# Substitutions in a minibinder against ribosomal protein bL25

The starting design is a 63-residue minibinder that lays two helices against its target, large ribosomal subunit protein bL25.

Starting design: SDDEELDRENEQEMARFQRMRETVEKYSDGMSPEQRRRLLERIEREKQAYEEDYLEERRRRQQ

Target: MNEVSLTARKREETGKKIAKAFRREGRLPAVIYGGGEEPTPLTLDHREFETFLRKHRGESVVINLEVEGGEAKKALLRDIQRDYIKNSVIHADFQQILMTDRITTTVSLVLTGDPVGVKRDGGVLEQALREVEIQCLASEIPEHLEVDVADMIIGETLHISDLTFENVDITTDGGVSVVSVLAPMAEEVVEEEEEGLEQEEPEIIGRGQDDEEEAEEEAE

Folding the sequences together gives this model.
């Protein structure tokens, strides 16, 4: 389910006056470019486009633009512009693609699972990065990328370099943090009684000689 | 005021053209340098057409 159809009409006119006239008629000015063709000004049905945005929020999808009087074109939505006061879309930019093209796009990261560090140990899950830039074939664009956090414990952080997905190259820097499990503030009170979070007994803290987490945990 | 709304709308459109240029430069996969140059020139022409309409409207309101 990574393709969505939208209807479009070619337009010949440009300029502020014409754009305002289209918007009054419930039409959204847009443009499509790329694919070896000249940039083509379009209009879309404004309500249809707003509905599309709501239904596919946070998803990467290939759009099948059905241009009236012409051949349908595959495209990516590259940008939208909104009126700051009305918060309505005033323009949309599309890049035509071929399904055999290798493209760069942004996709959402979705966490899956219930981490041990949160469920059992009372930690807090923090997602620092909600989107990544990827390169892949246009036919293989995922709607989102899933990051399994089920085995994460307090103090663990996943970085981009820790992630691998089939058919997708992540172009975001590998050192960027994606998700962490943080220690709870209230756990300090419990730790004071036992020096432990209500977790398993002594070796659960995973200590080596260089384990500074216990020193950092304010044994005091 | 009518003049403030007109100016605000123009600022939004100028920002749109700037973002479009930036997007084209960032996501130029599948375009030759010549195709990219032509697209950028078209964006500039459309920007200028919009700007001319804005200036004409502003001058009309000042009369």
């Amino acid at each position: 389910m990574n393709e969505v159809s939208l209807t479009a009409r070619k337009r010949e006119e440009t300029g502020k006056k014409i754009a305002k006239a289209f918007r009054r008629e419930g039409r959204l000015p847009a443009v499509i470019y790329g694919g070896g063709e000249e940039p083509t000004p379009l209009t879309l049905d404004h309500r249809e486009f707003e509905t599309f945005l709501r239904k596919h929020r946070g998803e990467s999808v290939v759009i099948n633009l059905e241009v009236e009087g012409g051949e349908a074109k595959k495209a990516l939505l590259r940008d939208i512009q909104r009126d700051y006061i009305k918060n309505s879309v005033i323009h949309a930019d599309f890049q035509q693609i071929l399904m055999t093209d290798r493209i760069t796009t942004t996709v959402s990261l979705v966490l899956t699972g219930d981490p041990v560090g949160v469920k059992r140990d009372g930690g807090v899950l923090e997602q620092a990065l909600r989107e990544v830039e990827i390169q892949c074939l246009a036919s293989e664009i995922p709607e989102h990328l899933e990051v399994d956090v089920a085995d994460m414990i307090i103090g663990e952080t996943l970085h981009i370099s820790d992630l691998t997905f089939e058919n997708v190259d992540i172009t975001t820097d590998g050192g960027v943090s994606v998700v962490s499990v943080l220690a709870p503030m209230a756990e300090e009170v419990v730790e004071e009684e036992e020096e432990g979070l209500e977790q398993e007994e002594p070796e659960i803290i995973g200590r080596g000689q260089d384990d500074e987490e216990e020193a950092e945990e304010e044994a005091e | 005021s009518d003049d403030e709304e007109l100016d605000r709308e123009n600022e939004q459109e100028m920002a749109r053209f700037q973002r479009m240029r930036e997007t084209v430069e960032k996501y130029s996969d599948g375009m030759s340098p010549e195709q990219r140059r032509r697209l950028l020139e078209r964006i500039e022409r459309e920007k200028q057409a919009y700007e001319e309409d804005y200036l004409e409207e502003r001058r009309r309101r000042q009369q």

Helix 1 crosses the target strands bearing D79, Q81 and H91. Helix 2 runs from the target loop around P39 toward target K16. All structures and outcomes here come from computation, with no experiment behind them.

Each round makes one substitution in the reference, the best design so far. Only improvements are carried forward.

## Round 1: R42Y

Binder R42, on helix 2, rests against target P39 and P41 and hydrogen-bonds to the P39 backbone. With R42Y, predicted association improves greatly, and the variant becomes the reference. The tyrosine gives up the hydrogen bond and lies against target V31 and P39. Its ring probably suits this nonpolar patch better than a charged side chain does.

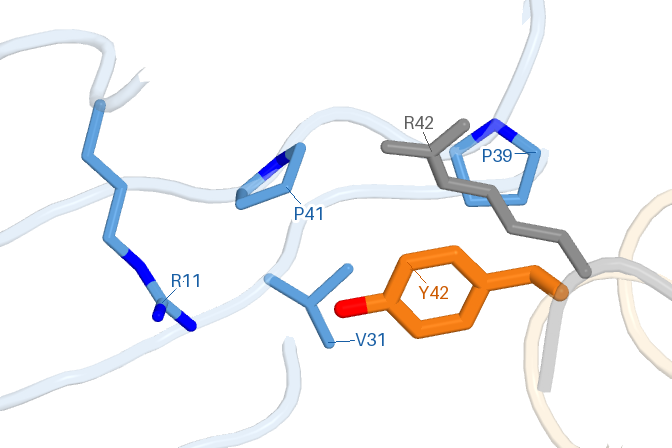
R42Y beside target V31, P39 and P41, with the old side chain gray, the new one orange and target residues blue. The close-ups each come from a single predicted structure, whose polar contacts are dashed; a bond that most other predictions lack is treated as absent in the text.

## Round 2: Y27F

Binder Y27, on helix 1, touches target R78 and T104. The Y27F variant's predicted affinity is maintained, so Y27 stays. Phenylalanine keeps only the R78 contact, suggesting that the hydroxyl and the T104 contact add little.

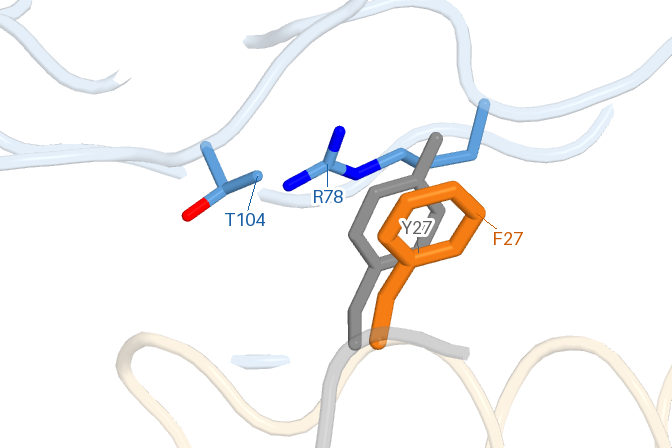
Y27F beside target R78 and T104.

## Round 3: Q35D

Binder Q35, on helix 2, only grazes target G34 and G35. Q35D is expected to improve binding and joins the reference. Aspartate sits against target G34 and hydrogen-bonds to the backbone of G35 and G36. Glycines leave their backbone accessible, which likely favors a short hydrogen-bond acceptor.

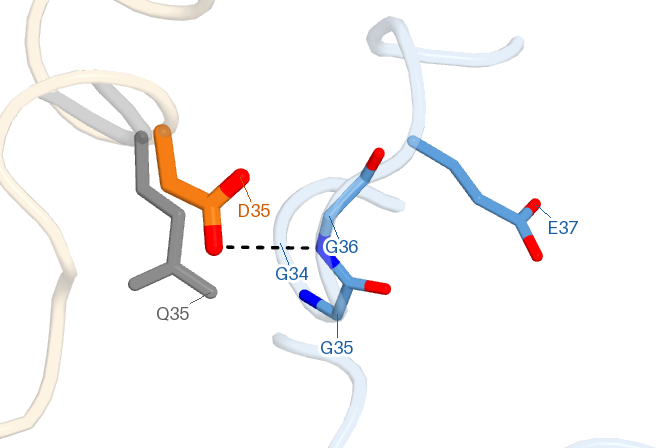
Q35D at the target loop from G34 to E37.

## Round 4: E13F

Binder E13, on helix 1, forms a salt bridge with target R23. In the model, E13F lowers affinity, and it is set aside. Phenylalanine finds no steady partner, and hydrogen bonds from binder Q12 to target Y84 and binder E46 to target T14 disappear. Removing an acid from a basic neighborhood may explain the cost.

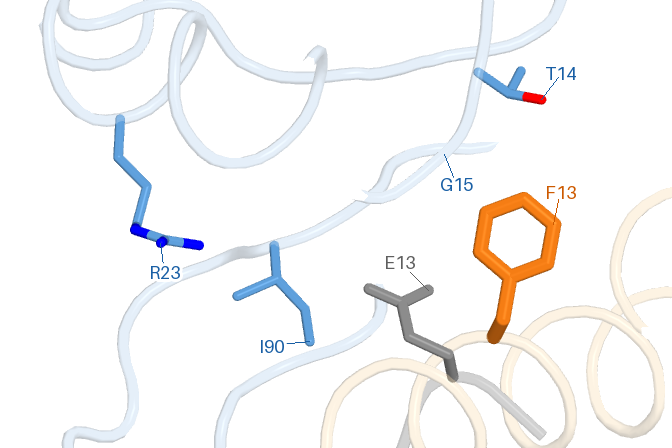
E13F with target T14, G15, R23 and I90.

## Round 5: R38Y

Binder R38, on helix 2, pairs with target E38, touches P39 and hydrogen-bonds to the G36 backbone. The R38Y variant is predicted to bind about as tightly as the reference and is not kept. Tyrosine lies along target G36, E37 and E38, perhaps offsetting the lost polar bonds with packing.

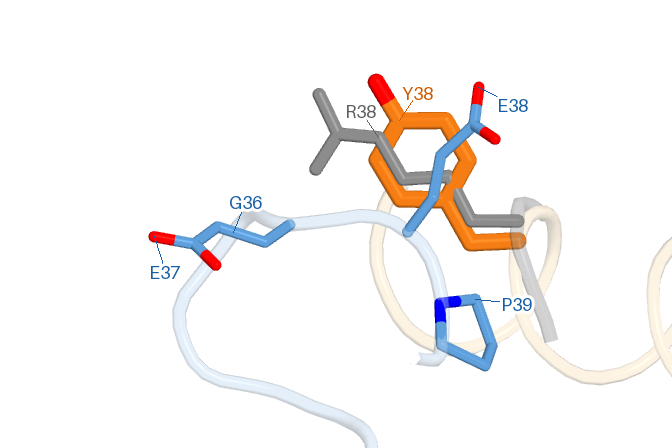
R38Y beside target G36 through P39.

## Round 6: E9G

Binder E9, on helix 1, makes a salt bridge with target K20. With E9G, the modelled binder engages the target as before, so E9 remains. Glycine merely brushes target K16, and the bridge from binder R8 to target D83 also goes. Both charge pairs appear dispensable.

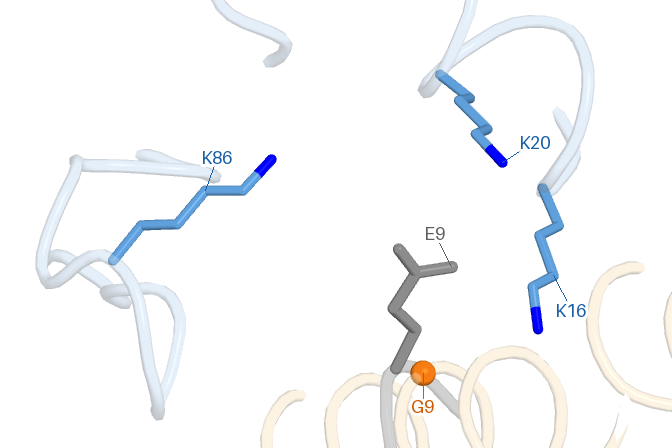
E9G with target K16, K20 and K86.

## Round 7: R38T

Threonine now replaces binder R38, which contacts target G36, E38 and P39. Predicted association seems to hold, and the reference is unchanged. Threonine touches only E38. Since tyrosine is also tolerated, the arginine's salt bridge probably contributes little net benefit.

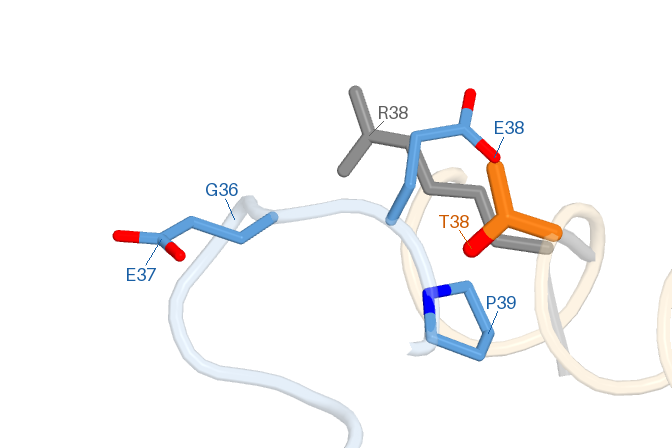
R38T beside target G36 through P39.

## Round 8: R16M

Binder R16, on helix 1, leans on target Q81 and H91 and hydrogen-bonds to the latter. The R16M variant's computed affinity increases, making it the reference. Methionine keeps both neighbors, without the hydrogen bond, and adds target I90. Meanwhile, binder E13 switches its salt bridge from target R23 to K16. A flexible nonpolar chain plausibly fits beside I90 better than a charged one.

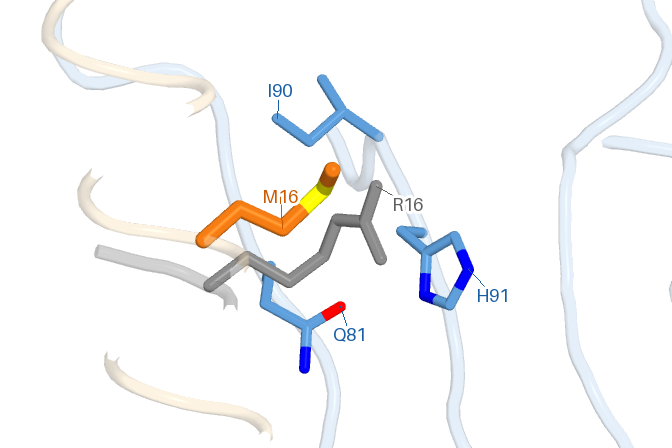
R16M with target Q81, I90 and H91.

## Round 9: E13D

Binder E13 now touches target K16 and pairs with its charge. E13D is expected to leave binding as is, and it is not adopted. Aspartate preserves the salt bridge, suggesting that charge matters more here than length.

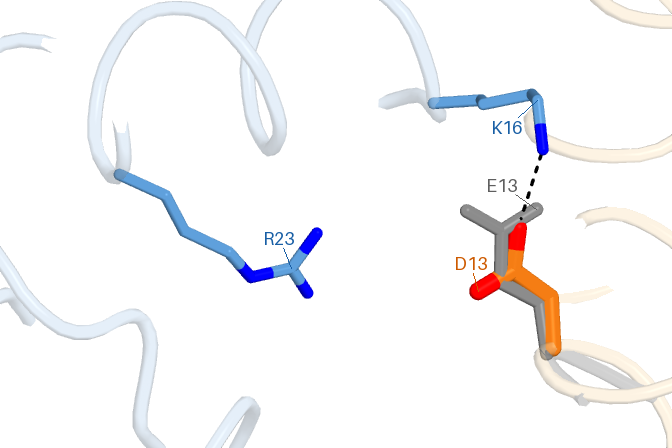
E13D with target K16 and R23.

## Round 10: M16N

Binder M16 nestles against target Q81, I90 and H91. Changing it to asparagine lowers predicted affinity, so methionine stays. Asparagine reaches only Q81, while binder M20 loses target H91 and binder L39 loses target P39. A short polar chain seems unable to cover the surface that methionine spans.

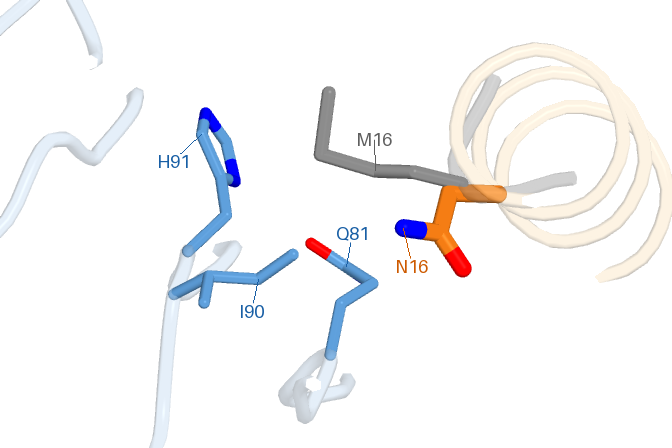
M16N with target Q81, I90 and H91.

## Round 11: Q12L

Binder Q12, on helix 1, touches target D83, Y84 and I90, hydrogen-bonding to D83 and the Y84 backbone. The Q12L variant is computed to bind about as tightly as the reference, which stands. Leucine keeps the same neighbors without hydrogen bonds, so filling the space may be enough.

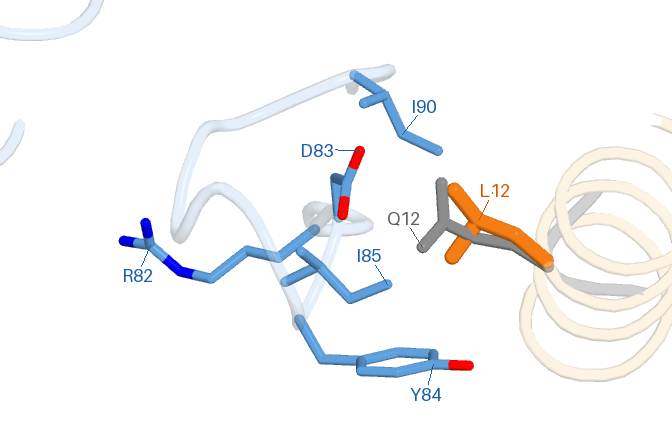
Q12L with target D83, Y84 and I90.

## Round 12: M20R

Binder M20, on helix 1, lies against target H91 and D93. Carrying M20R, the binder is predicted to bind as before, and M20 is retained. Arginine touches target Q81 and H91 and forms a salt bridge with D93. The cost of stripping water from these charges may cancel the gain.

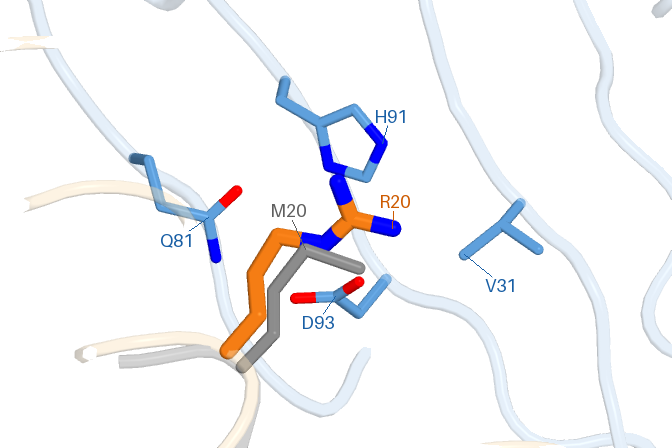
M20R with target V31, Q81, H91 and D93.

## Round 13: D53E

Binder D53, on helix 2, touches target K16 and K17 and hydrogen-bonds to their backbone. With D53E, modelled association seems to hold, so D53 stays. Glutamate shifts its packing to target G15 and K16 but keeps the backbone bonds, which is probably why either acid serves.

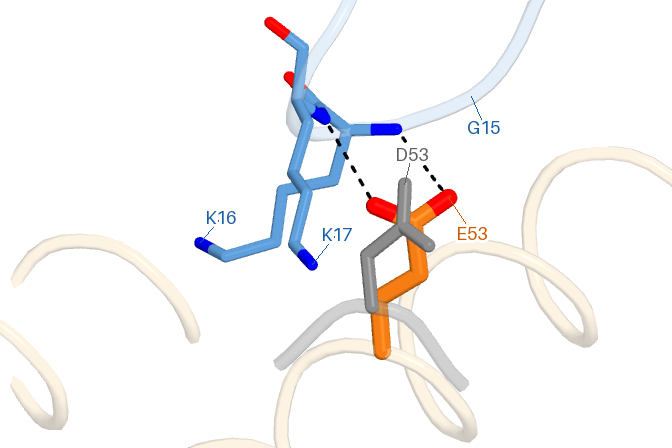
D53E with target G15, K16 and K17.

## Round 14: E9Q

In the current reference, binder E9 pairs with target K16 and K20. The E9Q variant's predicted affinity is maintained, and the reference stands. Glutamine only skims the lysines, supporting the inference from glycine that these salt bridges matter little.

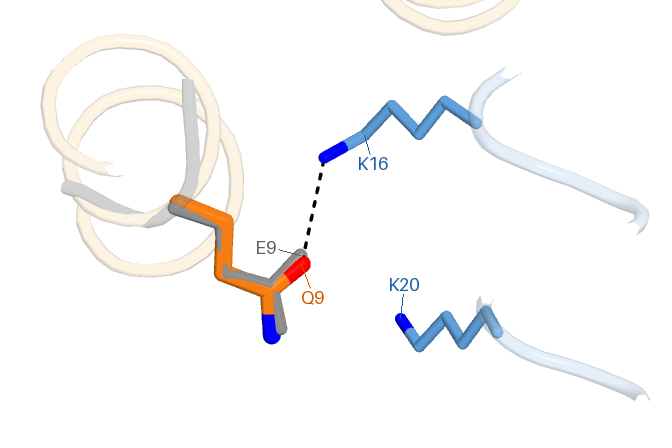
E9Q with target K16 and K20.

## Round 15: E13W

Tryptophan replaces binder E13, a salt-bridge partner of target K16. E13W is expected to weaken binding and is dropped. The ring reaches target A19 and I90, but the salt bridge is gone and binder M16 loses its own contact with I90. As with phenylalanine, lost charge is a likely cause, perhaps compounded by bulk.

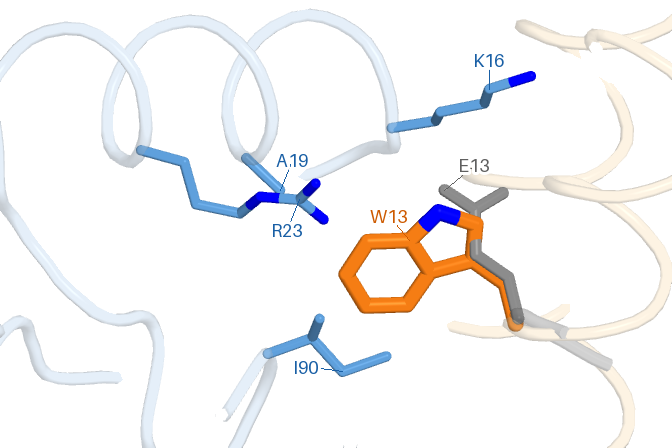
E13W with target K16, A19, R23 and I90.

## The design with R42Y, Q35D and R16M

The best design overall carries these three substitutions and is predicted to bind far better than the start, with a confidently modelled interface.

Final design: SDDEELDRENEQEMAMFQRMRETVEKYSDGMSPEDRRRLLEYIEREKQAYEEDYLEERRRRQQ

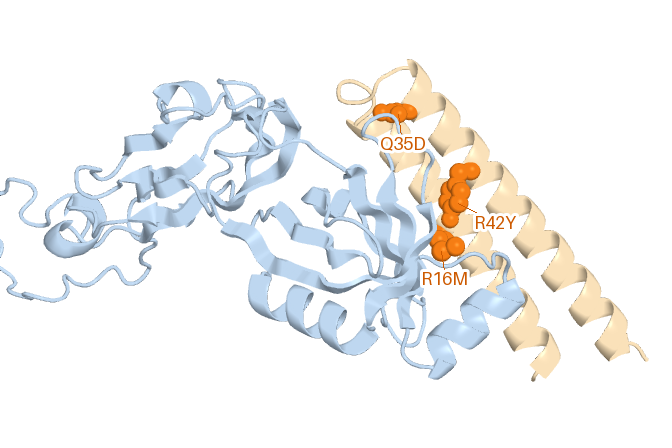
The final complex, with the target pale blue, the binder pale orange and the side chains changed by R42Y, Q35D and R16M as orange spheres.

## What this target wants from a binder

The predictions favor an aromatic ring at binder position 42 against target V31 and P39, a short acid at 35 facing the target's glycine loop, and a long nonpolar chain at 16 across target Q81, I90 and H91. They also favor keeping an acid at binder position 13, near target K16 and R23.

Binder positions 9, 12, 20, 27, 38 and 53 tolerate the substitutions tried, although only aromatics are compared at 27 and only acids at 53. A salt bridge alone is a poor guide, since several come or go with little predicted effect. The changes to avoid, on these predictions, are bulky aromatics at binder position 13 and a short polar residue such as asparagine at 16.